The target, a RelE/StbE family addiction module toxin from Clostridia: MPNIIYTKKAKKSIQSLDIGVKDRVKDGIEKIPFGDIKKLQGYSNLYRLRIGDYRVIYQIEHDTIVIDAVLPRGEAYKGL

The starting binder, a nanobody (VHH): QVQLVESGGGMVQPGGSLRLSCAASGFTSSKYFMSWVRRAPGKGPEWVSTIWRSPNNTNYADSVKGRFTISRDNAKNTLYLQMNSLKPEDTALYYCAAFDSRTGDRHWGQGTQVTVSS

Structure prediction before any mutation:
């Protein structure tokens, strides 16, 4: 299992989700890099994983995945 | 250029075993995240397993945990999937994939067919 680290912001976002959505988000994160993934242009190592109505913003450092944010679909990135 | 070629598929009875291979060329596969993904008839792609760059960093879909084992041989630049206790629901076209974390590029093979039936 790769090492997965959540930022404080990401932890708060995930904890505020309904249990079913929280489970789907965590399941999708465990499957990285499988899924609806896009590299975010303008950043050196930042990716977006879409899970239903949410997007998971993450970085990859060696075999560590750092979850930076979990955002509702349609919410603009504010200069990550 | 980068190529991934799967092999080892075939027809097998329920409860049987197969070992899939994915020969990589044009890149050093140990520097990539490598995955197996399968597509059953009439269904979309289903993630099966990933092996990461660090030794023994592996993950599996719940449907195959305890039955399938992903591994790699870095000297041969080859990825493997050992499939045991096969079930009819494991019938699918199995693809290997490589993910370059620096560029975001993904590479796919052509797939190898696995058929589990009496």
């Amino acid at each position: 299992m790769p090492n997965i680290i959540y930022t404080k912001k990401a932890k708060k976002s995930i904890q505020s989700l309904d249990i079913g959505v929280k489970d789907r988000v965590k399941d999708g994160i465990e499957k990285i890099p499988f899924g609806d993934i896009k590299k975010l242009q303008g950043y050196s190592n930042l990716y977006r994983l879409r899970i239903g109505d949410y997007r998971v913003i993450y970085q990859i450092e060696h075999d560590t995945i750092v979850i930076d944010a979990v955002l509702p679909r349609g919410e603009a990135y504010k200069g990550l | 250029q980068v190529q991934l070629v799967e092999s080892g598929g075939g027809m097998v009875q329920p409860g049987g075993s197969l070992r899939l291979s994915c020969a990589a060329s044009g890149f050093t596969s140990s520097k990539y995240f490598m995955s197996w993904v399968r597509r059953a008839p009439g269904k979309g792609p289903e993630w099966v397993s990933t092996i990461w760059r660090s030794p023994n960093n592996t993950n599996y879909a719940d449907s195959v945990k305890g039955r399938f084992t992903i591994s790699r041989d870095n000297a041969k630049n080859t990825l493997y999937l050992q499939m045991n206790s096969l079930k009819p629901e494991d019938t699918a076209l199995y693809y290997c994939a490589a993910f370059d974390s620096r560029t975001g590029d993904r590479h796919w093979g052509q797939g190898t067919q696995v058929t589990v039936s009496s």

The site on the target had a largely nonpolar surface, formed by the loop residues I32, P33 and F34 and the strand residues I37, Y47, I60 and I65. It also took in the N-terminal M1 and P2, the helical E30 and K31, the strand residue K39, and a loop carrying H62 and D63.

The structures and binding effects described here, however plausible, were computed and not measured. Residues are numbered sequentially along each chain, without an antibody numbering scheme. Each step made one substitution in the incumbent, the best nanobody up to that point.

## Step 1: F99I

F99I, in CDR3, was predicted to be harmful. It exchanged a flat aromatic ring for a smaller, branched side chain. Neither this variant nor the starting design could be placed reliably on the target, so no contacts explained the difference. The starting design remained the incumbent.

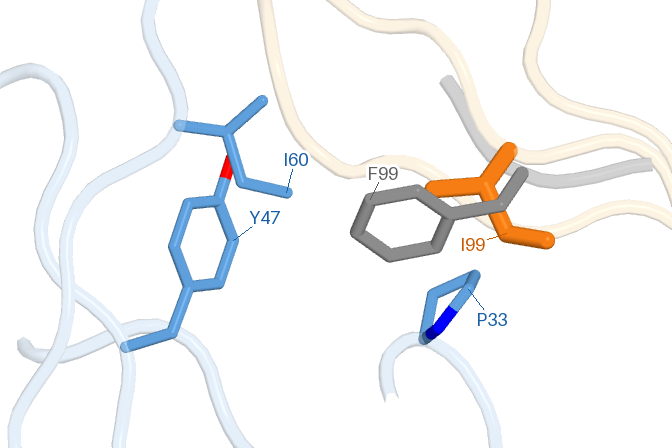
F99I, with the old side chain in gray, the new one in orange, and target residues P33, Y47 and I60 in blue. The close-ups each come from a single predicted structure, whose polar contacts are dashed; some don't hold up in repeat predictions, and the text doesn't count them.

## Step 2: S54N

With S54N in CDR2, the nanobody was predicted to bind more tightly, and this variant became the incumbent. The complex now had a credible arrangement, in which the backbone of N54 formed a hydrogen bond to target D63. Since that bond did not use the side chain, asparagine may have helped by favoring a suitable loop shape.

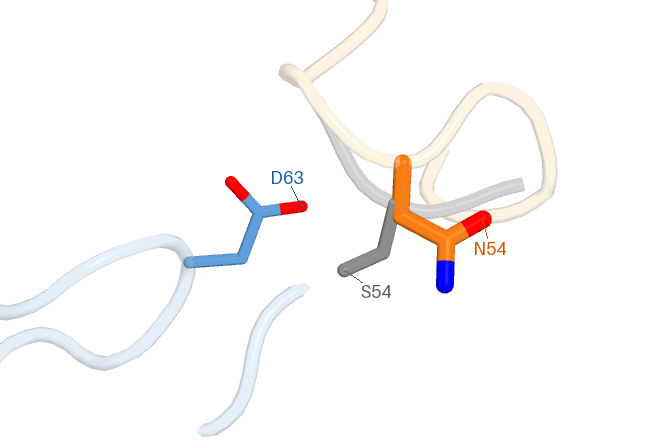
S54N beside target D63.

## Step 3: D100I

Predicted affinity was far lower after D100I in CDR3. D100 had only grazed target Y47, yet with isoleucine the nanobody no longer had a well-defined position on the target. So slight a contact could hardly explain the loss. A hydrophobic, β-branched residue may instead have disturbed the loop, and D100 was retained.

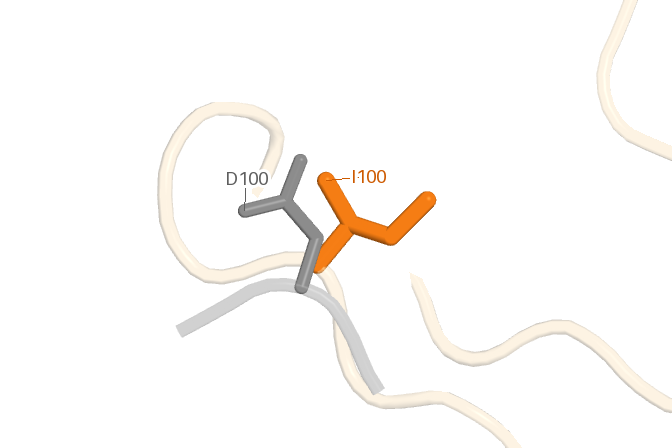
D100I, with no target residue near enough to be drawn.

## Step 4: F99Y

The CDR3 variant F99Y scored below the incumbent and was dropped. F99 had rested against target P33, I37, Y47 and I60, whereas tyrosine kept only P33. Binder N57 also lost its packing against target M1. Tyrosine adds just a hydroxyl, which suggested that this nonpolar patch had little room for an extra polar group.

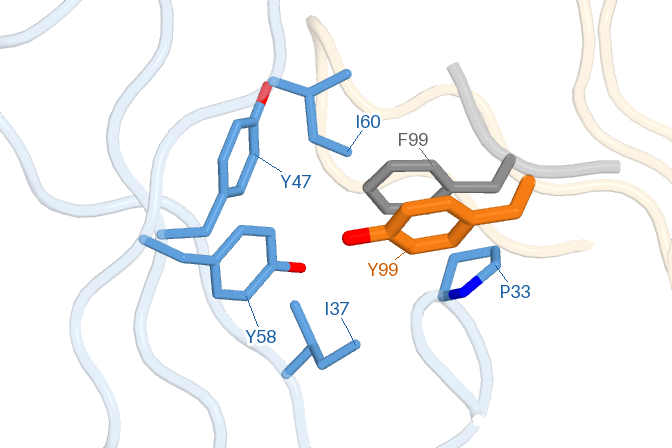
F99Y among target P33, I37, Y47, Y58 and I60.

## Step 5: D100S

D100S was predicted to be harmless but no improvement, so the incumbent stood. Serine brushed target Y47 just as aspartate had. Elsewhere, binder N59 gained packing against target M1, while binder W52 lost it against target P33. Set beside D100I, this implied that the charge at this CDR3 position was dispensable and that a small polar residue sufficed.

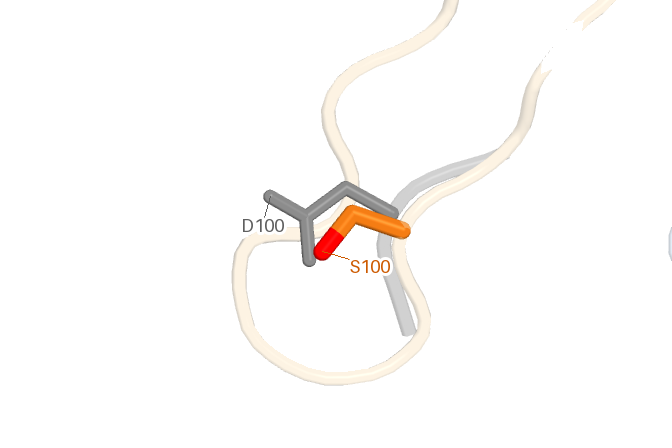
D100S, with no target residue within drawing range.

## Step 6: G104S

The nanobody carrying G104S in CDR3 was predicted to bind more weakly, and glycine stayed. The backbone of G104 had formed a hydrogen bond to target Y47, but the serine variant gave no dependable binding geometry. Glycine fits tight spaces and adopts backbone angles that other residues resist, and either property could have mattered here.

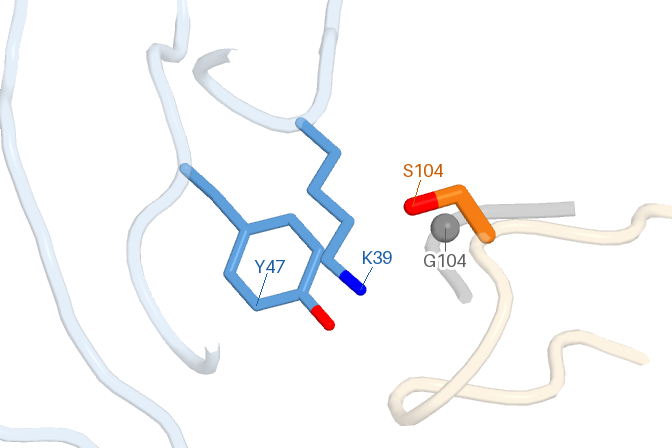
G104S near target K39 and Y47.

## Step 7: R53S

R53S, in CDR2, left predicted affinity about the same and was not adopted. R53 had packed against target H62 and hydrogen-bonded to its backbone, while engaging target D63 through both a salt bridge and a backbone hydrogen bond. Serine made only a hydrogen bond to D63, and binder W52 lost its packing against target P33. Arginine's contacts apparently brought little net benefit, perhaps because immobilizing and partly desolvating a long charged side chain is costly.

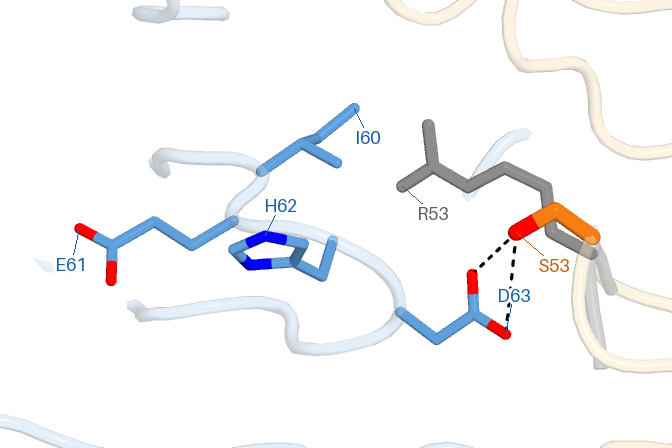
R53S alongside target I60, E61, H62 and D63.

## Step 8: F33I

F33I, in CDR1, was predicted to be advantageous and joined S54N in the incumbent. Both side chains lay against target P33 and I60, so the differences arose elsewhere. Binder W52 gained packing against target I60, and binder N59 against target M1. Meanwhile binder F99 left target I60, and binder R106 lost a hydrogen bond to the backbone of target G35. The smaller hydrophobic residue may have let the interface settle into a better overall fit.

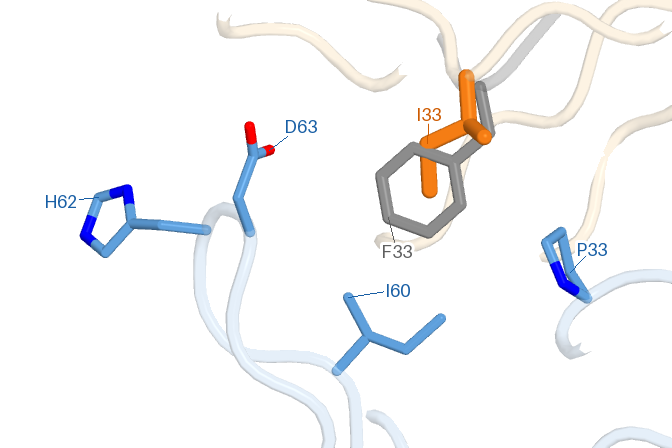
F33I with target P33, I60, H62 and D63.

## Step 9: T103S

The CDR3 substitution T103S scored about level with the incumbent, which was kept. Threonine and serine each made only glancing contact with target K39 and Y47. The methyl group that distinguishes them therefore seemed to contribute little.

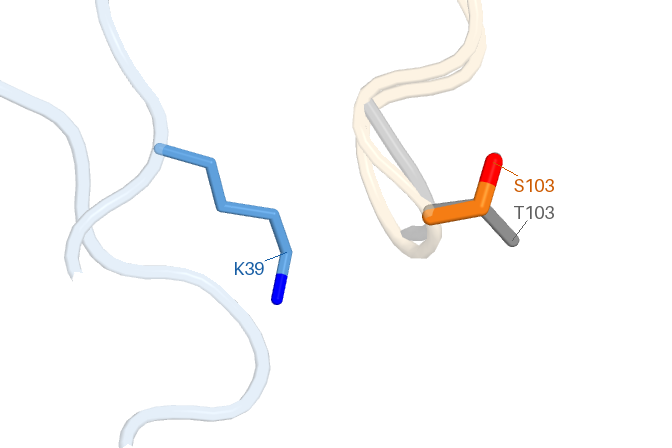
T103S next to target K39.

## Step 10: F99L

F99L was predicted to be severely damaging and was discarded. In the incumbent, this CDR3 phenylalanine touched target P33, I37 and Y47, but leucine reached only P33. With isoleucine and tyrosine also falling short, neither hydrophobicity nor aromaticity alone appeared sufficient. The patch seemed to favor a broad, flat and wholly nonpolar ring.

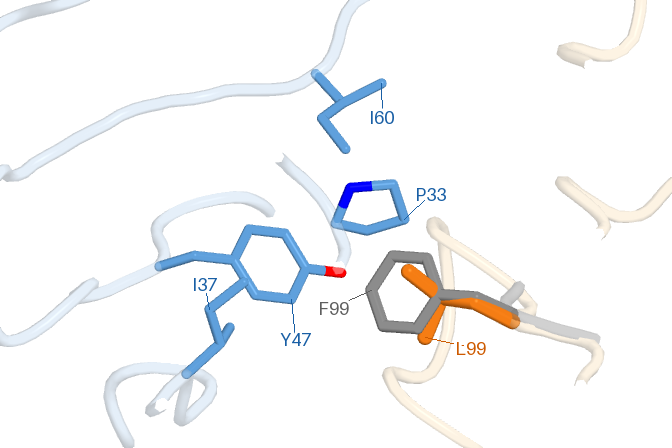
F99L facing target P33, I37, Y47 and I60.

## Step 11: G104R

With G104R in CDR3, the nanobody was predicted to bind far more weakly, so the incumbent was unchanged. Arginine lay against target K39 and Y47, but the backbone hydrogen bond to Y47 disappeared, as did the packing of binder F99 against target I37. A positive charge beside K39 may have added to the cost. Together with G104S, the result suggested that even a small side chain here disrupted the fit of the loop.

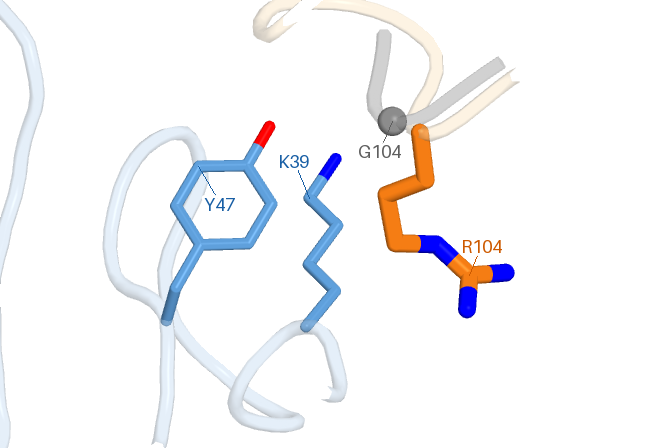
G104R beside target K39 and Y47.

## Step 12: R53L

Predicted affinity was higher with R53L in CDR2, which was carried forward alongside S54N and F33I. Leucine gave up the salt bridge to target D63 and the hydrogen bond to target H62, but packed against both residues and preserved the backbone hydrogen bond to D63. Since serine had merely matched arginine, compact nonpolar packing was a plausible source of the gain. It came despite binder D62 moving near target E30, a pairing of like charges.

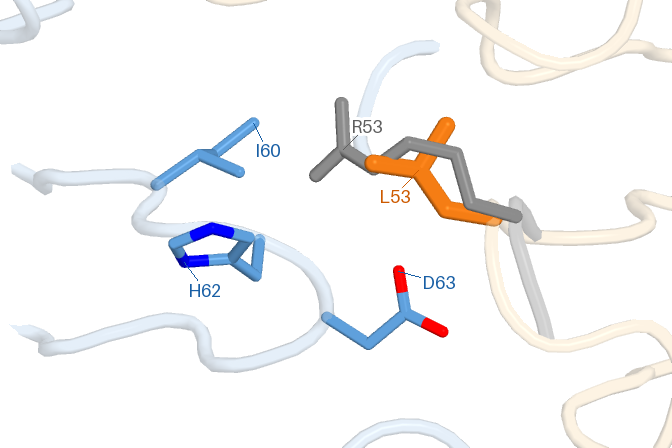
R53L with target I60, H62 and D63.

## Step 13: N56S

N56S, in CDR2, was predicted to be tolerated, with no gain to displace the incumbent. Either residue only skimmed target M1. Exchanging one small polar side chain for another at the rim of the interface probably altered little.

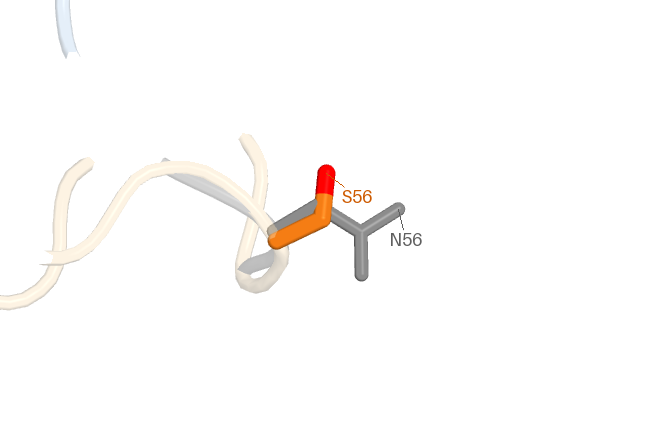
N56S, with no target residue close enough to appear.

## Step 14: S101I

The CDR3 variant S101I scored far below the incumbent and was set aside. Isoleucine retained serine's backbone hydrogen bond to target Y47 and its packing against target I60, and also reached target H62. However, binder G104 lost its own backbone hydrogen bond to Y47. The added bulk may have displaced the loop, at a cost that neither the new packing nor the separation of binder D62 from target E30 repaid.

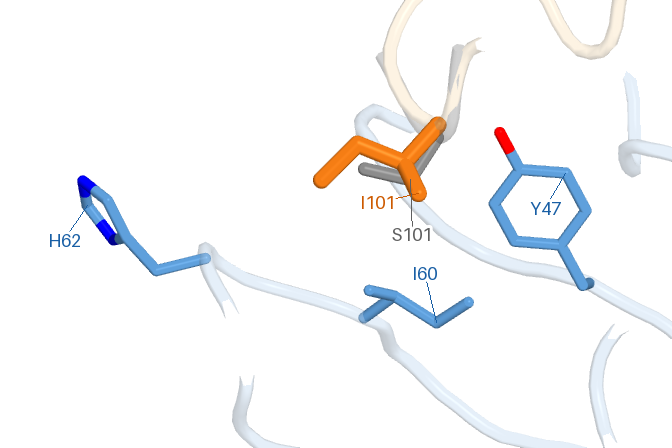
S101I among target Y47, I60 and H62.

## Step 15: N54D

N54D made essentially no difference to predicted affinity, and N54 stayed in CDR2. The backbone hydrogen bond to target D63 persisted, even though both partners were now acidic. Aspartate and asparagine have similar shapes and both suit turns, which fitted the idea that loop geometry lay behind asparagine's advantage over serine.

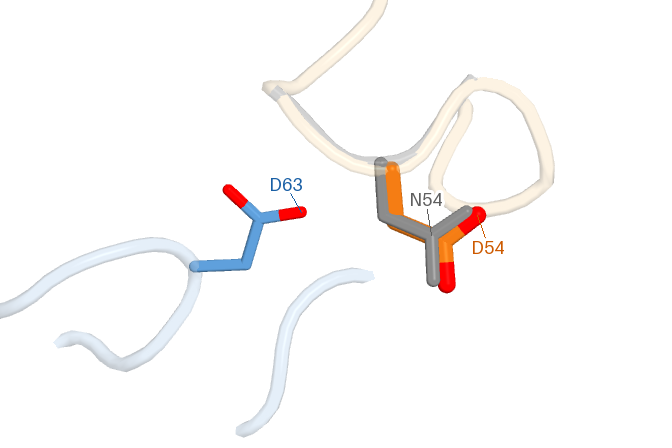
N54D next to target D63.

## Step 16: N57W

N57W, in CDR2, was predicted to be harmful and was not kept. Asparagine had packed against target M1 and formed a hydrogen bond to target D63. Tryptophan spread over target M1, P2, N3 and D63, and binder D62 no longer sat near target E30, but the hydrogen bond was gone. A well-placed polar contact seemed to be worth more here than broader coverage.

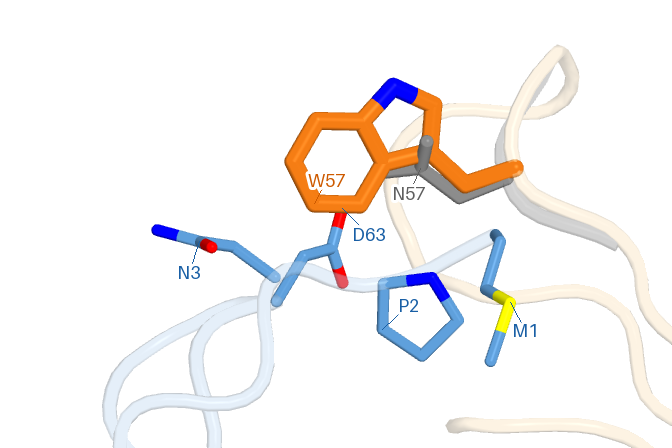
N57W alongside target M1, P2, N3 and D63.

## Step 17: T58I

Predicted affinity was lower with T58I in CDR2, and the incumbent stood. T58 had formed a backbone-to-backbone hydrogen bond with target M1, whereas isoleucine made only marginal contact with that residue. Binder P45 gained packing against target F34, evidently without compensating. Replacing threonine's hydroxyl with a larger nonpolar group may have shifted the backbone out of alignment.

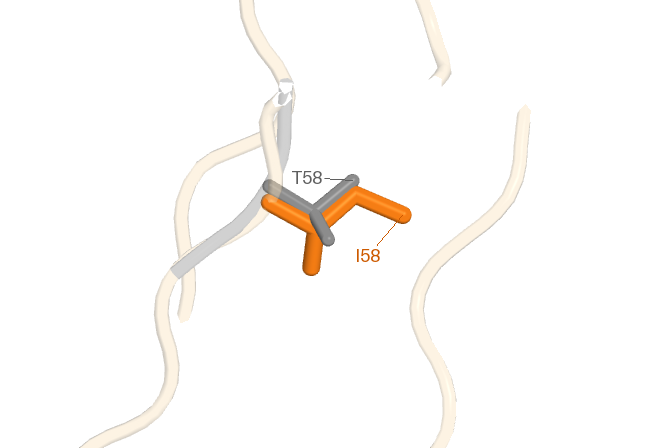
T58I, with no target residue near enough to be shown.

## The final design and what the target favored

The best design overall carried F33I, S54N and R53L: QVQLVESGGGMVQPGGSLRLSCAASGFTSSKYIMSWVRRAPGKGPEWVSTIWLNPNNTNYADSVKGRFTISRDNAKNTLYLQMNSLKPEDTALYYCAAFDSRTGDRHWGQGTQVTVSS

It was predicted to bind far more tightly than the starting design, although confidence in its modelled interface was only moderate.

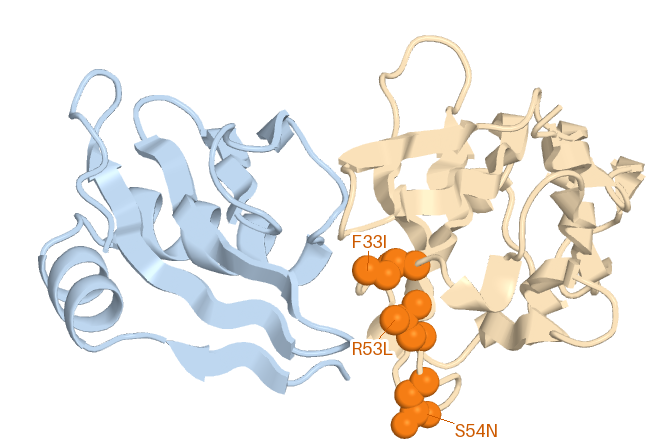
The whole final complex, with the target in pale blue, the binder in pale orange, and side chains that differ from the start as orange spheres.

In this model, the binder's framework supplied V37 against target F34, W47 against target K31 and F34, and K65 in a salt bridge with target E30. Binder W52 covered target P2, I32, D63 and I65. None of these binder positions was varied, so their preferences remained untested.

On the target's nonpolar surface, the predictions favored phenylalanine at binder position 99 and isoleucine over phenylalanine at 33. Around target Y47, they favored small residues, binder S101 and G104, whose backbones supplied the hydrogen bonds. Toward target H62, D63 and M1, they favored a CDR2 with leucine at 53, asparagine or aspartate at 54, asparagine at 57 and threonine at 58. Binder positions 56, 100 and 103 accepted serine.

The substitutions to avoid, by these predictions, were those that replaced binder F99 or G104, or put hydrophobic bulk at binder positions 57, 58, 100 or 101. Extra packing was generally a poor trade when it cost a hydrogen bond to target Y47, D63 or M1.